Q: How does a nanobody grip a site that mixes greasy valines and aromatic rings with charged side chains, on strands beside a glycine-rich loop?

A: That is the problem posed by this DUF6504 domain-containing protein from Bacillota. Everything said here about structures and binding is computed, not measured.

Q: The target sequence is: MARLVDRPVERLETGPGGGPRRFRALGRSWTVARVVEVWKDTGCWWAGEGEKVFFRLETACGRLVELYRDQEAGKWFIYRVYD

The starting nanobody is: QVQLQESGGGLVQAGGSLRLSCAASGGTSSIKGMAWFRQAPGKAREFAAGIRFRDDSTDYEDSVKGRFTISRDNAKNTMYLQMNSLKPEDTAVYYCAASELSSPRGRRLPEAYQYWGKGTQVTVSS

Predicted complex (target, then binder):
Amino acid sequence: MARLVDRPVERLETGPGGGPRRFRALGRSWTVARVVEVWKDTGCWWAGEGEKVFFRLETACGRLVELYRDQEAGKWFIYRVYD
Amino acid sequence: QVQLQESGGGLVQAGGSLRLSCAASGGTSSIKGMAWFRQAPGKAREFAAGIRFRDDSTDYEDSVKGRFTISRDNAKNTMYLQMNSLKPEDTAVYYCAASELSSPRGRRLPEAYQYWGKGTQVTVSS
């Protein structure tokens, strides 16, 4: 089951290509075990949202999560969590 | 640990050619594709060319299409970029990158690549 959460990531470490390795979000720490997919998408252009790079991640605890980075501000969000 | 090493960069006159090589070593069996990215001074790193190992399909950024050819030698774990008809605009540091992802979506994004070389400088003078 997937829950849309769309909340800020508080701290994030990146690897050489700029993808996430470890981060803190939703009151806990997460370690990326494997990057499953990466894609670019556009937010609501009429609301002023820019491009976002999305990441589907398998975490060390076994949960699948999706993050995105807002390209304009360089800020990270945890978008979706799967049970 | 996968390690990537570029070679073949240098100074060349406009209209000339260079061939870049990228040797991969370490645990390379997990690699599903490789690509060349380039970064000109003051600019973001951008995709130039990529190759998928499953079927050797290739992808090229529009400004290099028809001039650059990506290829690989499975036996040597080496990827190549043949660069013909070089222009001053091709001046950049060229990076070899490797990805464990099977999905075709996002292949032009640097974030899809887990392993990176240190880069090799290509300078095209007019």

How are residues numbered?

A: Sequentially along each chain, not by an antibody scheme. Positions from 100 up are the nanobody's, all in its CDR3 loop except framework W116. Lower numbers are the target's unless stated otherwise.

Q: What do L109N and E111D do? L109 rests on target W39 and K40. E111 makes a backbone hydrogen bond with G17, lies against G18, G19 and F55, and forms a salt bridge with R69.

A: The mutant scores far below the start, with no reliable pose. Asparagine sacrifices hydrophobic surface and aspartate shortens the reach toward R69; either could be responsible.

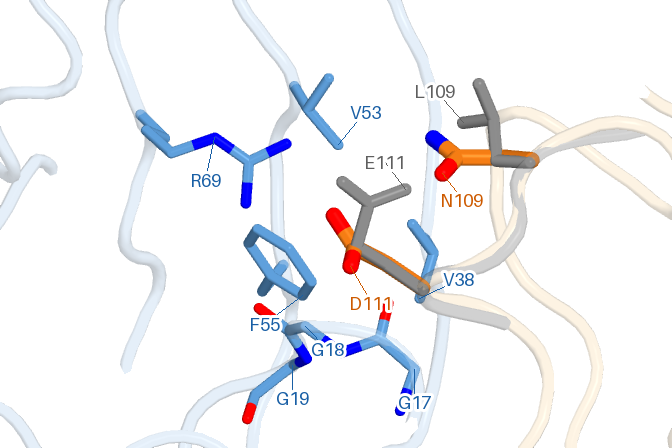
E111D and L109N overlaid on the earlier pose near G17, F55 and R69, with old side chains gray, new ones orange and target residues blue. The close-ups each come from a single predicted structure, whose polar contacts are dashed; the text follows the consensus of the predictions, so the two can differ.

Q: And L101I, S103V, R105W and L109A together? L101 covers V35, V36 and E37, and S103 hydrogen-bonds to E37. R105 salt-bridges E37 and leans on W39, near the like-charged R56. L109 meets W39 and K40.

A: The predicted effect is strongly negative, and the placement is uncertain. Removing both polar partners of E37 may contribute.

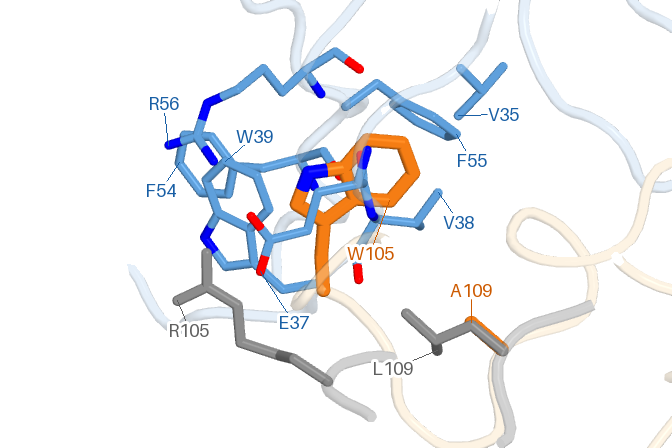
R105W and L109A overlaid on the earlier pose near E37, W39 and R56.

Q: What about R105G alone, at the arginine touching E37 and W39?

A: It is computed to be unfavorable, with no dependable binding geometry. Glycine offers neither charge nor side-chain packing, which this loop arrangement seems to use.

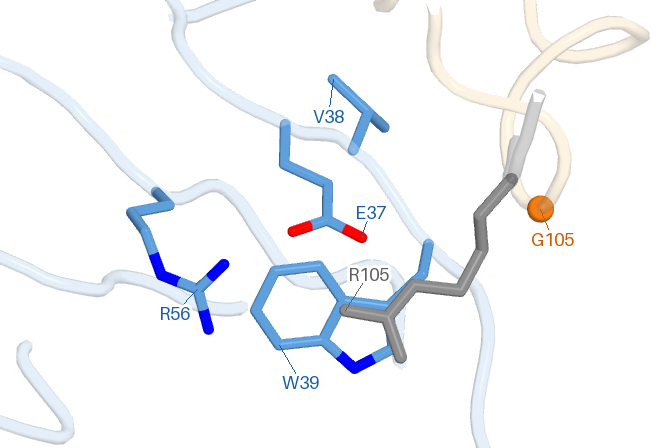
R105G beside E37, V38, W39 and R56.

Q: How do R105K and L109Y fare, replacing the E37 salt-bridge partner and the leucine on W39 and K40?

A: They score far below the start, and no trustworthy pose emerges. Lysine keeps the charge but not arginine's flat, branched tip, while tyrosine adds bulk. Their effects cannot be separated.

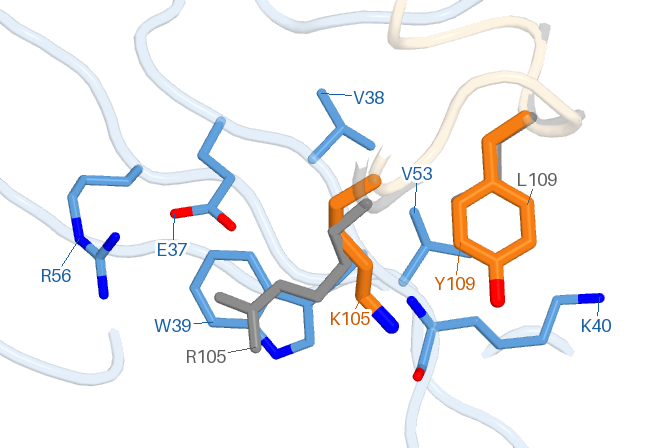
R105K and L109Y overlaid on the earlier pose near E37, W39 and K40.

Q: S103 hydrogen-bonds to E37, and Y113 grazes G17. What follows from S103R with Y113V?

A: A large negative predicted effect, without a settled pose. Arginine could pair with E37 in principle, but may be too long here, and Y113 may support the loop.

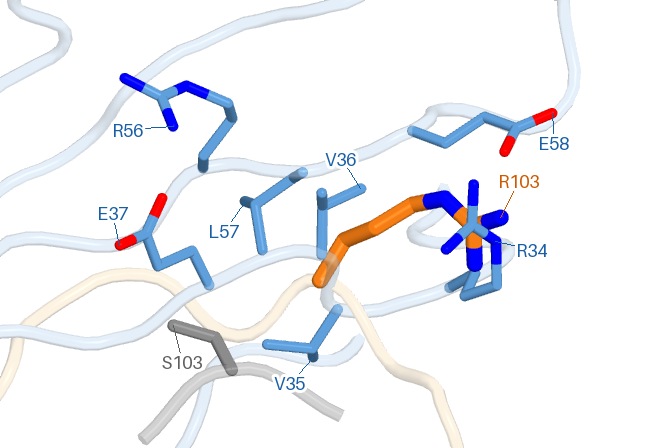
S103R overlaid on the earlier pose near E37, R56 and E58.

Q: Take L101W, L109R, E111D and Q114L. The leucines lie along V35 through K40, E111 engages the glycine loop, F55 and R69, and Q114 brushes P16, R21 and V35.

A: This is computed to be highly unfavorable, and its position is unresolved. Bulk at 101 and positive charge near K40 are possible causes among several.

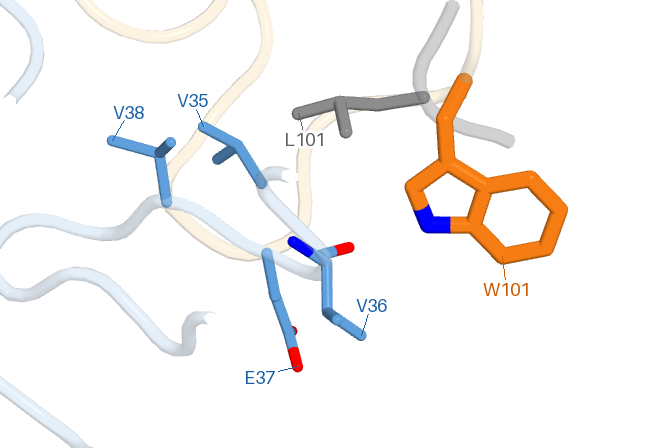
L101W overlaid on the earlier pose along V35 through V38.

Q: P110 only skims G17. What does P110V do?

A: It scores below the start and lacks a convincing pose. So faint a contact explains little; proline's ring may help shape CDR3.

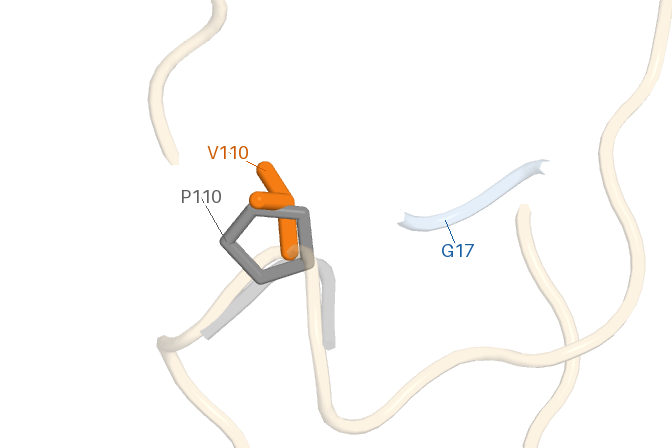
P110V beside G17.

Q: G106 has only glancing contact with V38 and W39. How does G106A compare?

A: The predicted effect is positive, making this the best design so far. A106 packs against V38, R105 gains packing on E37, and the nanobody's framework R45 hydrogen-bonds to the backbone of P16. The methyl probably fills a small hydrophobic gap and may steady the loop.

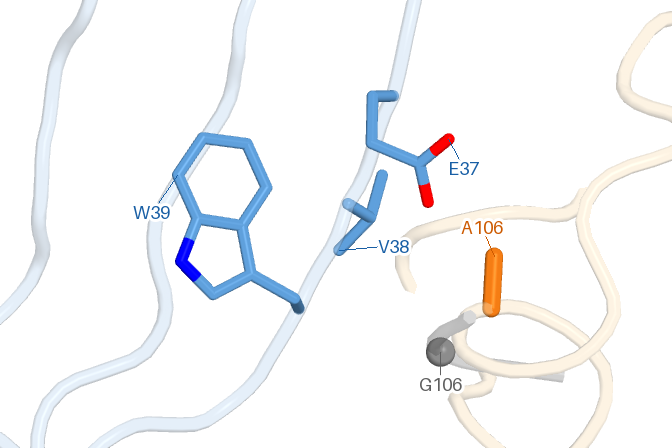
G106A beside E37, V38 and W39.

Q: With A106 kept, what about L101R, L109F, P110A and Y113W? L101 covers V35 through E37, L109 now spans V38 through K40, and P110 and Y113 graze G17.

A: The mutant scores far below the best design so far and cannot be placed reliably. Three larger side chains and a lost proline may disturb the loop's fit.

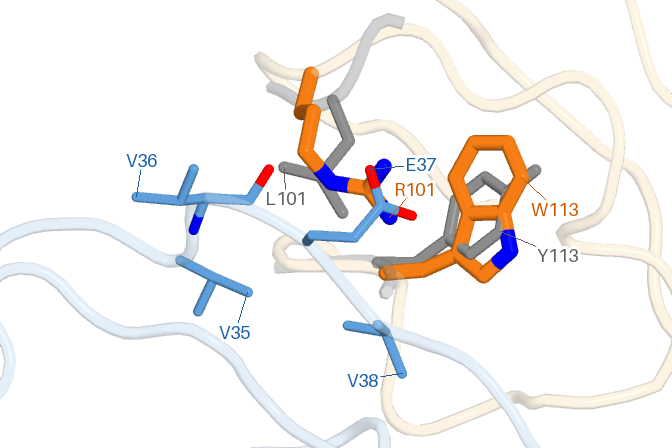
L101R and Y113W overlaid on the earlier pose, with V35 through V38.

Q: And L101M with P110F, changing the leucine on V35 through E37 and the proline near G17?

A: The pair is computed to be very unfavorable, with the pose in doubt. Methionine stays hydrophobic, so losing proline is a suspect, consistent with P110V, though not isolated here.

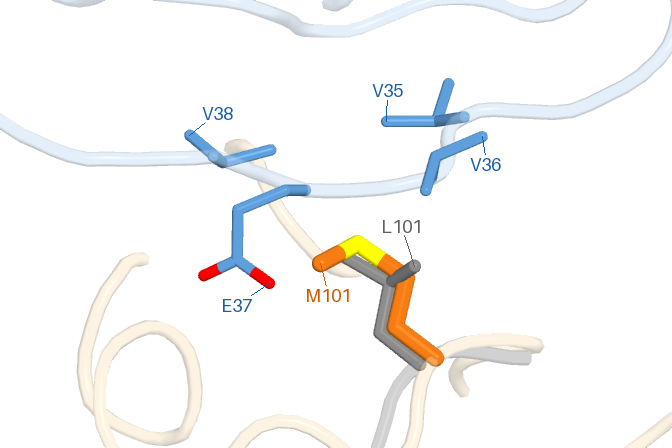
L101M along V35 through V38.

Q: E100 has no persistent target contact, while L109 lies on V38, W39 and K40. What do E100T and L109I do?

A: They score above the best design so far, and both are carried forward. I109 touches the same residues, T100 makes no lasting contact, and the nanobody's R45 loses its bond to P16. The contacts do not explain the gain, though both β-branched residues might favor an extended backbone.

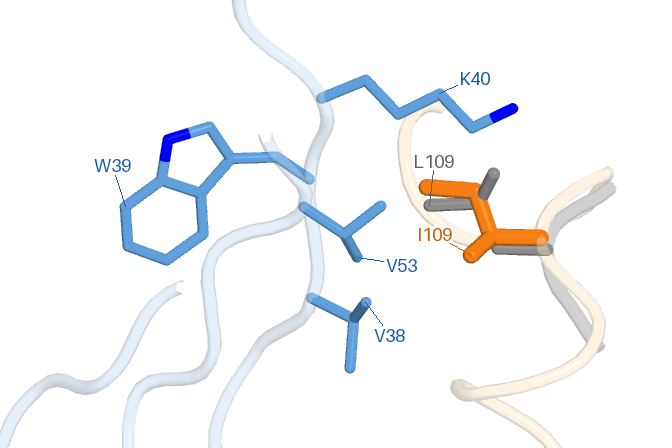
L109I beside V38, W39, K40 and V53.

Q: S102 does not consistently touch the target. What is the result of S102I?

A: Its predicted effect is negative. I102 finds no stable contact either, so the interface offers no explanation.

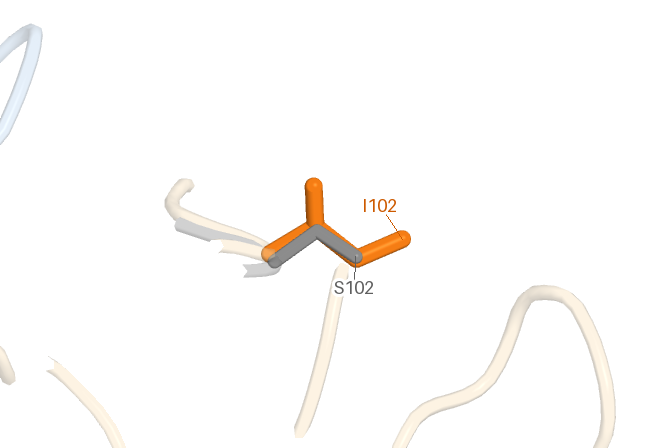
S102I, with no target residue close enough to draw.

Q: What about R105S, where arginine packs on E37 and W39 and salt-bridges E37?

A: This mutant scores far below the best design so far. S105 hydrogen-bonds to the backbone of V38, apparently a poor trade for the arginine's contacts in this setting.

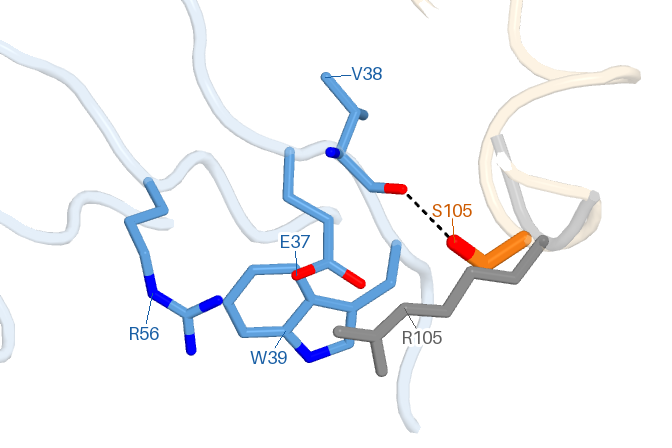
R105S beside E37, V38, W39 and R56.

Q: L101 now spans V35 through V38, and S102 stays clear of the target. How do L101A and S102I fare?

A: They are computed to be strongly unfavorable. A101 still meets V35 through E37 but misses V38, and I102 remains unengaged. Q114 gains packing on V35, but S103 and R105 lose their bonds to E37, suggesting that the loop shifts without adequate compensation.

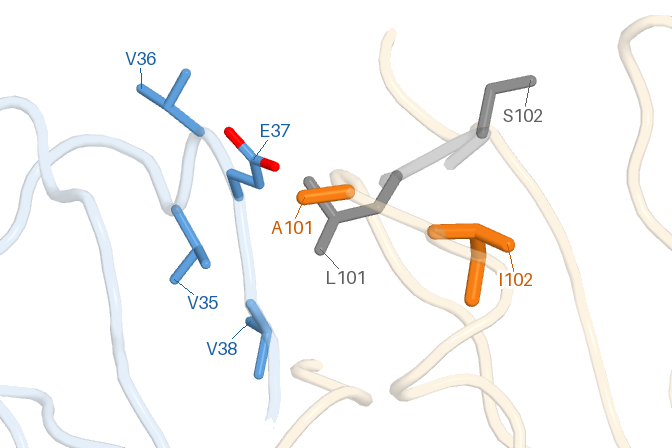
L101A and S102I along V35 through V38.

Q: And S102I with S103N, at the unengaged serine and the one bonded to E37?

A: The predicted effect is large and negative. N103 both hydrogen-bonds to E37 and packs against it, while I102 holds no contact. These contacts leave the drop unexplained.

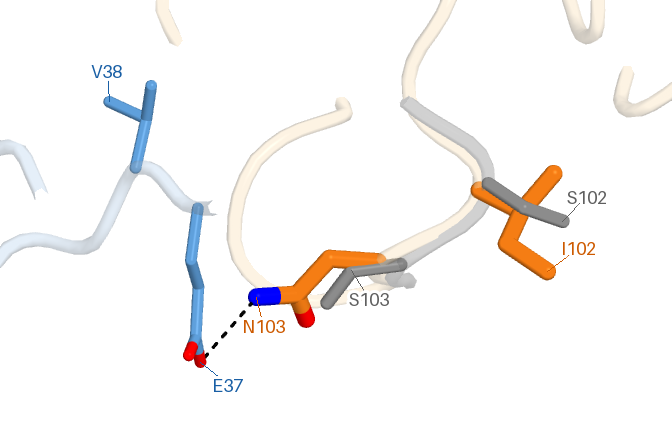
S103N and S102I near E37 and V38.

Q: Consider L101K, S103G, R105K and P110A. They replace the leucine along V35 through V38, both polar partners of E37, and the proline near G17.

A: The combination scores far below the best design so far, with no credible pose. Charge beside the valines and a looser backbone could both contribute.

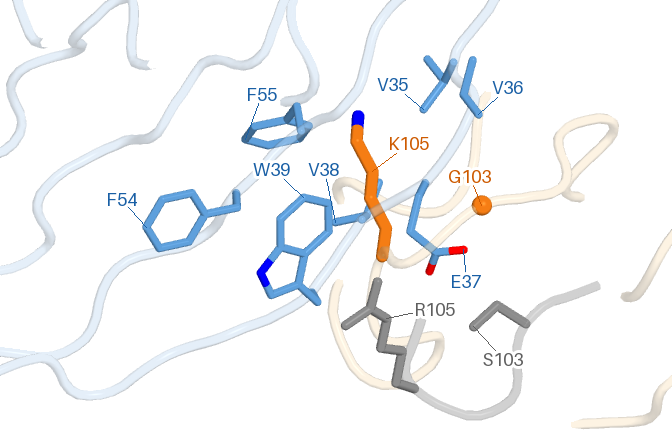
R105K and S103G overlaid on the earlier pose near E37 and W39.

Q: What does S103N do alone, at the serine hydrogen-bonded to E37?

A: It is computed to be very unfavorable. N103 merely brushes E37 and V38, and R105 stops packing on E37 and no longer sits near R56. The larger amide may nudge this segment out of place.

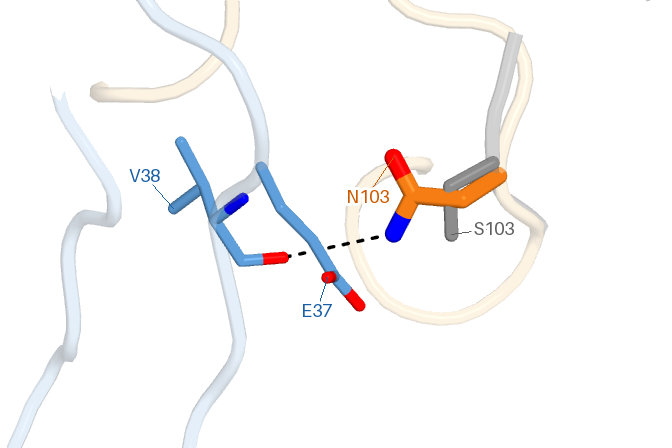
S103N beside E37 and V38.

Q: What about L101A, S102I, P104S and R105S? L101 covers V35 through V38, S102 and P104 have no lasting contacts, and R105 engages E37 and W39.

A: The mutant scores above the best design so far, and all four substitutions are kept. I102 forms backbone-to-backbone hydrogen bonds with V36 and V38, while T100 and S105 bond to the backbones of V35 and K40. A101 packs on V35 and E37, S104 grazes V38, and A106 gains W39. I109 exchanges V38 and W39 for V53, and S103 releases E37.

CDR3 appears to pair with the target strand as in a β-sheet. Removing proline may permit this, but P104S is never seen alone. The other three score below the best design so far in earlier mutants, so context evidently matters.

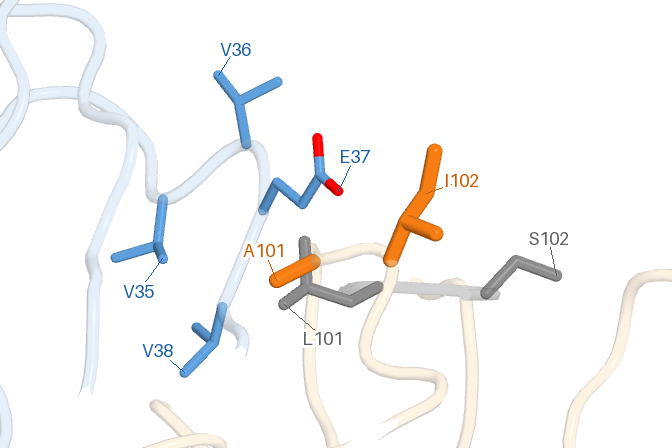
L101A and S102I along V35 through V38.

Q: Which design is best overall?

A: This last mutant, which scores far above the start and has a confidently predicted interface. It carries E100T, L101A, S102I, P104S, R105S, G106A and L109I.

Its sequence is: QVQLQESGGGLVQAGGSLRLSCAASGGTSSIKGMAWFRQAPGKAREFAAGIRFRDDSTDYEDSVKGRFTISRDNAKNTMYLQMNSLKPEDTAVYYCAASTAISSSARRIPEAYQYWGKGTQVTVSS

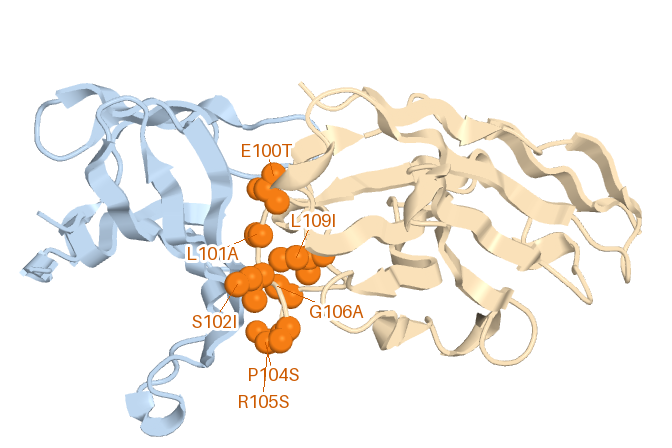
The whole final complex, with the target pale blue, the nanobody pale orange and side chains differing from the start as orange spheres.

Q: What does this target want from a binder?

A: The predictions favor following the backbone of the V35 to K40 strand, with hydrogen bonds from T100, I102 and S105. They favor compact hydrophobic side chains alongside: A101 on V35 and E37, A106 on V38 and W39, A112 on V38, and I109 on K40 and V53. Q114 also covers V35. At the glycine loop, they favor keeping P110 and W116 against G17, and E111 with its backbone bond to G17 and salt bridge to R69.

They disfavor replacing P110 or enlarging S103. Mutants with aromatic or charged residues at 101 or 109, or aspartate at 111, also score poorly, though always alongside other substitutions. Giving up the salt bridge to E37 is favored only in the combination that gains backbone pairing, so positions 101 through 105 are best judged together.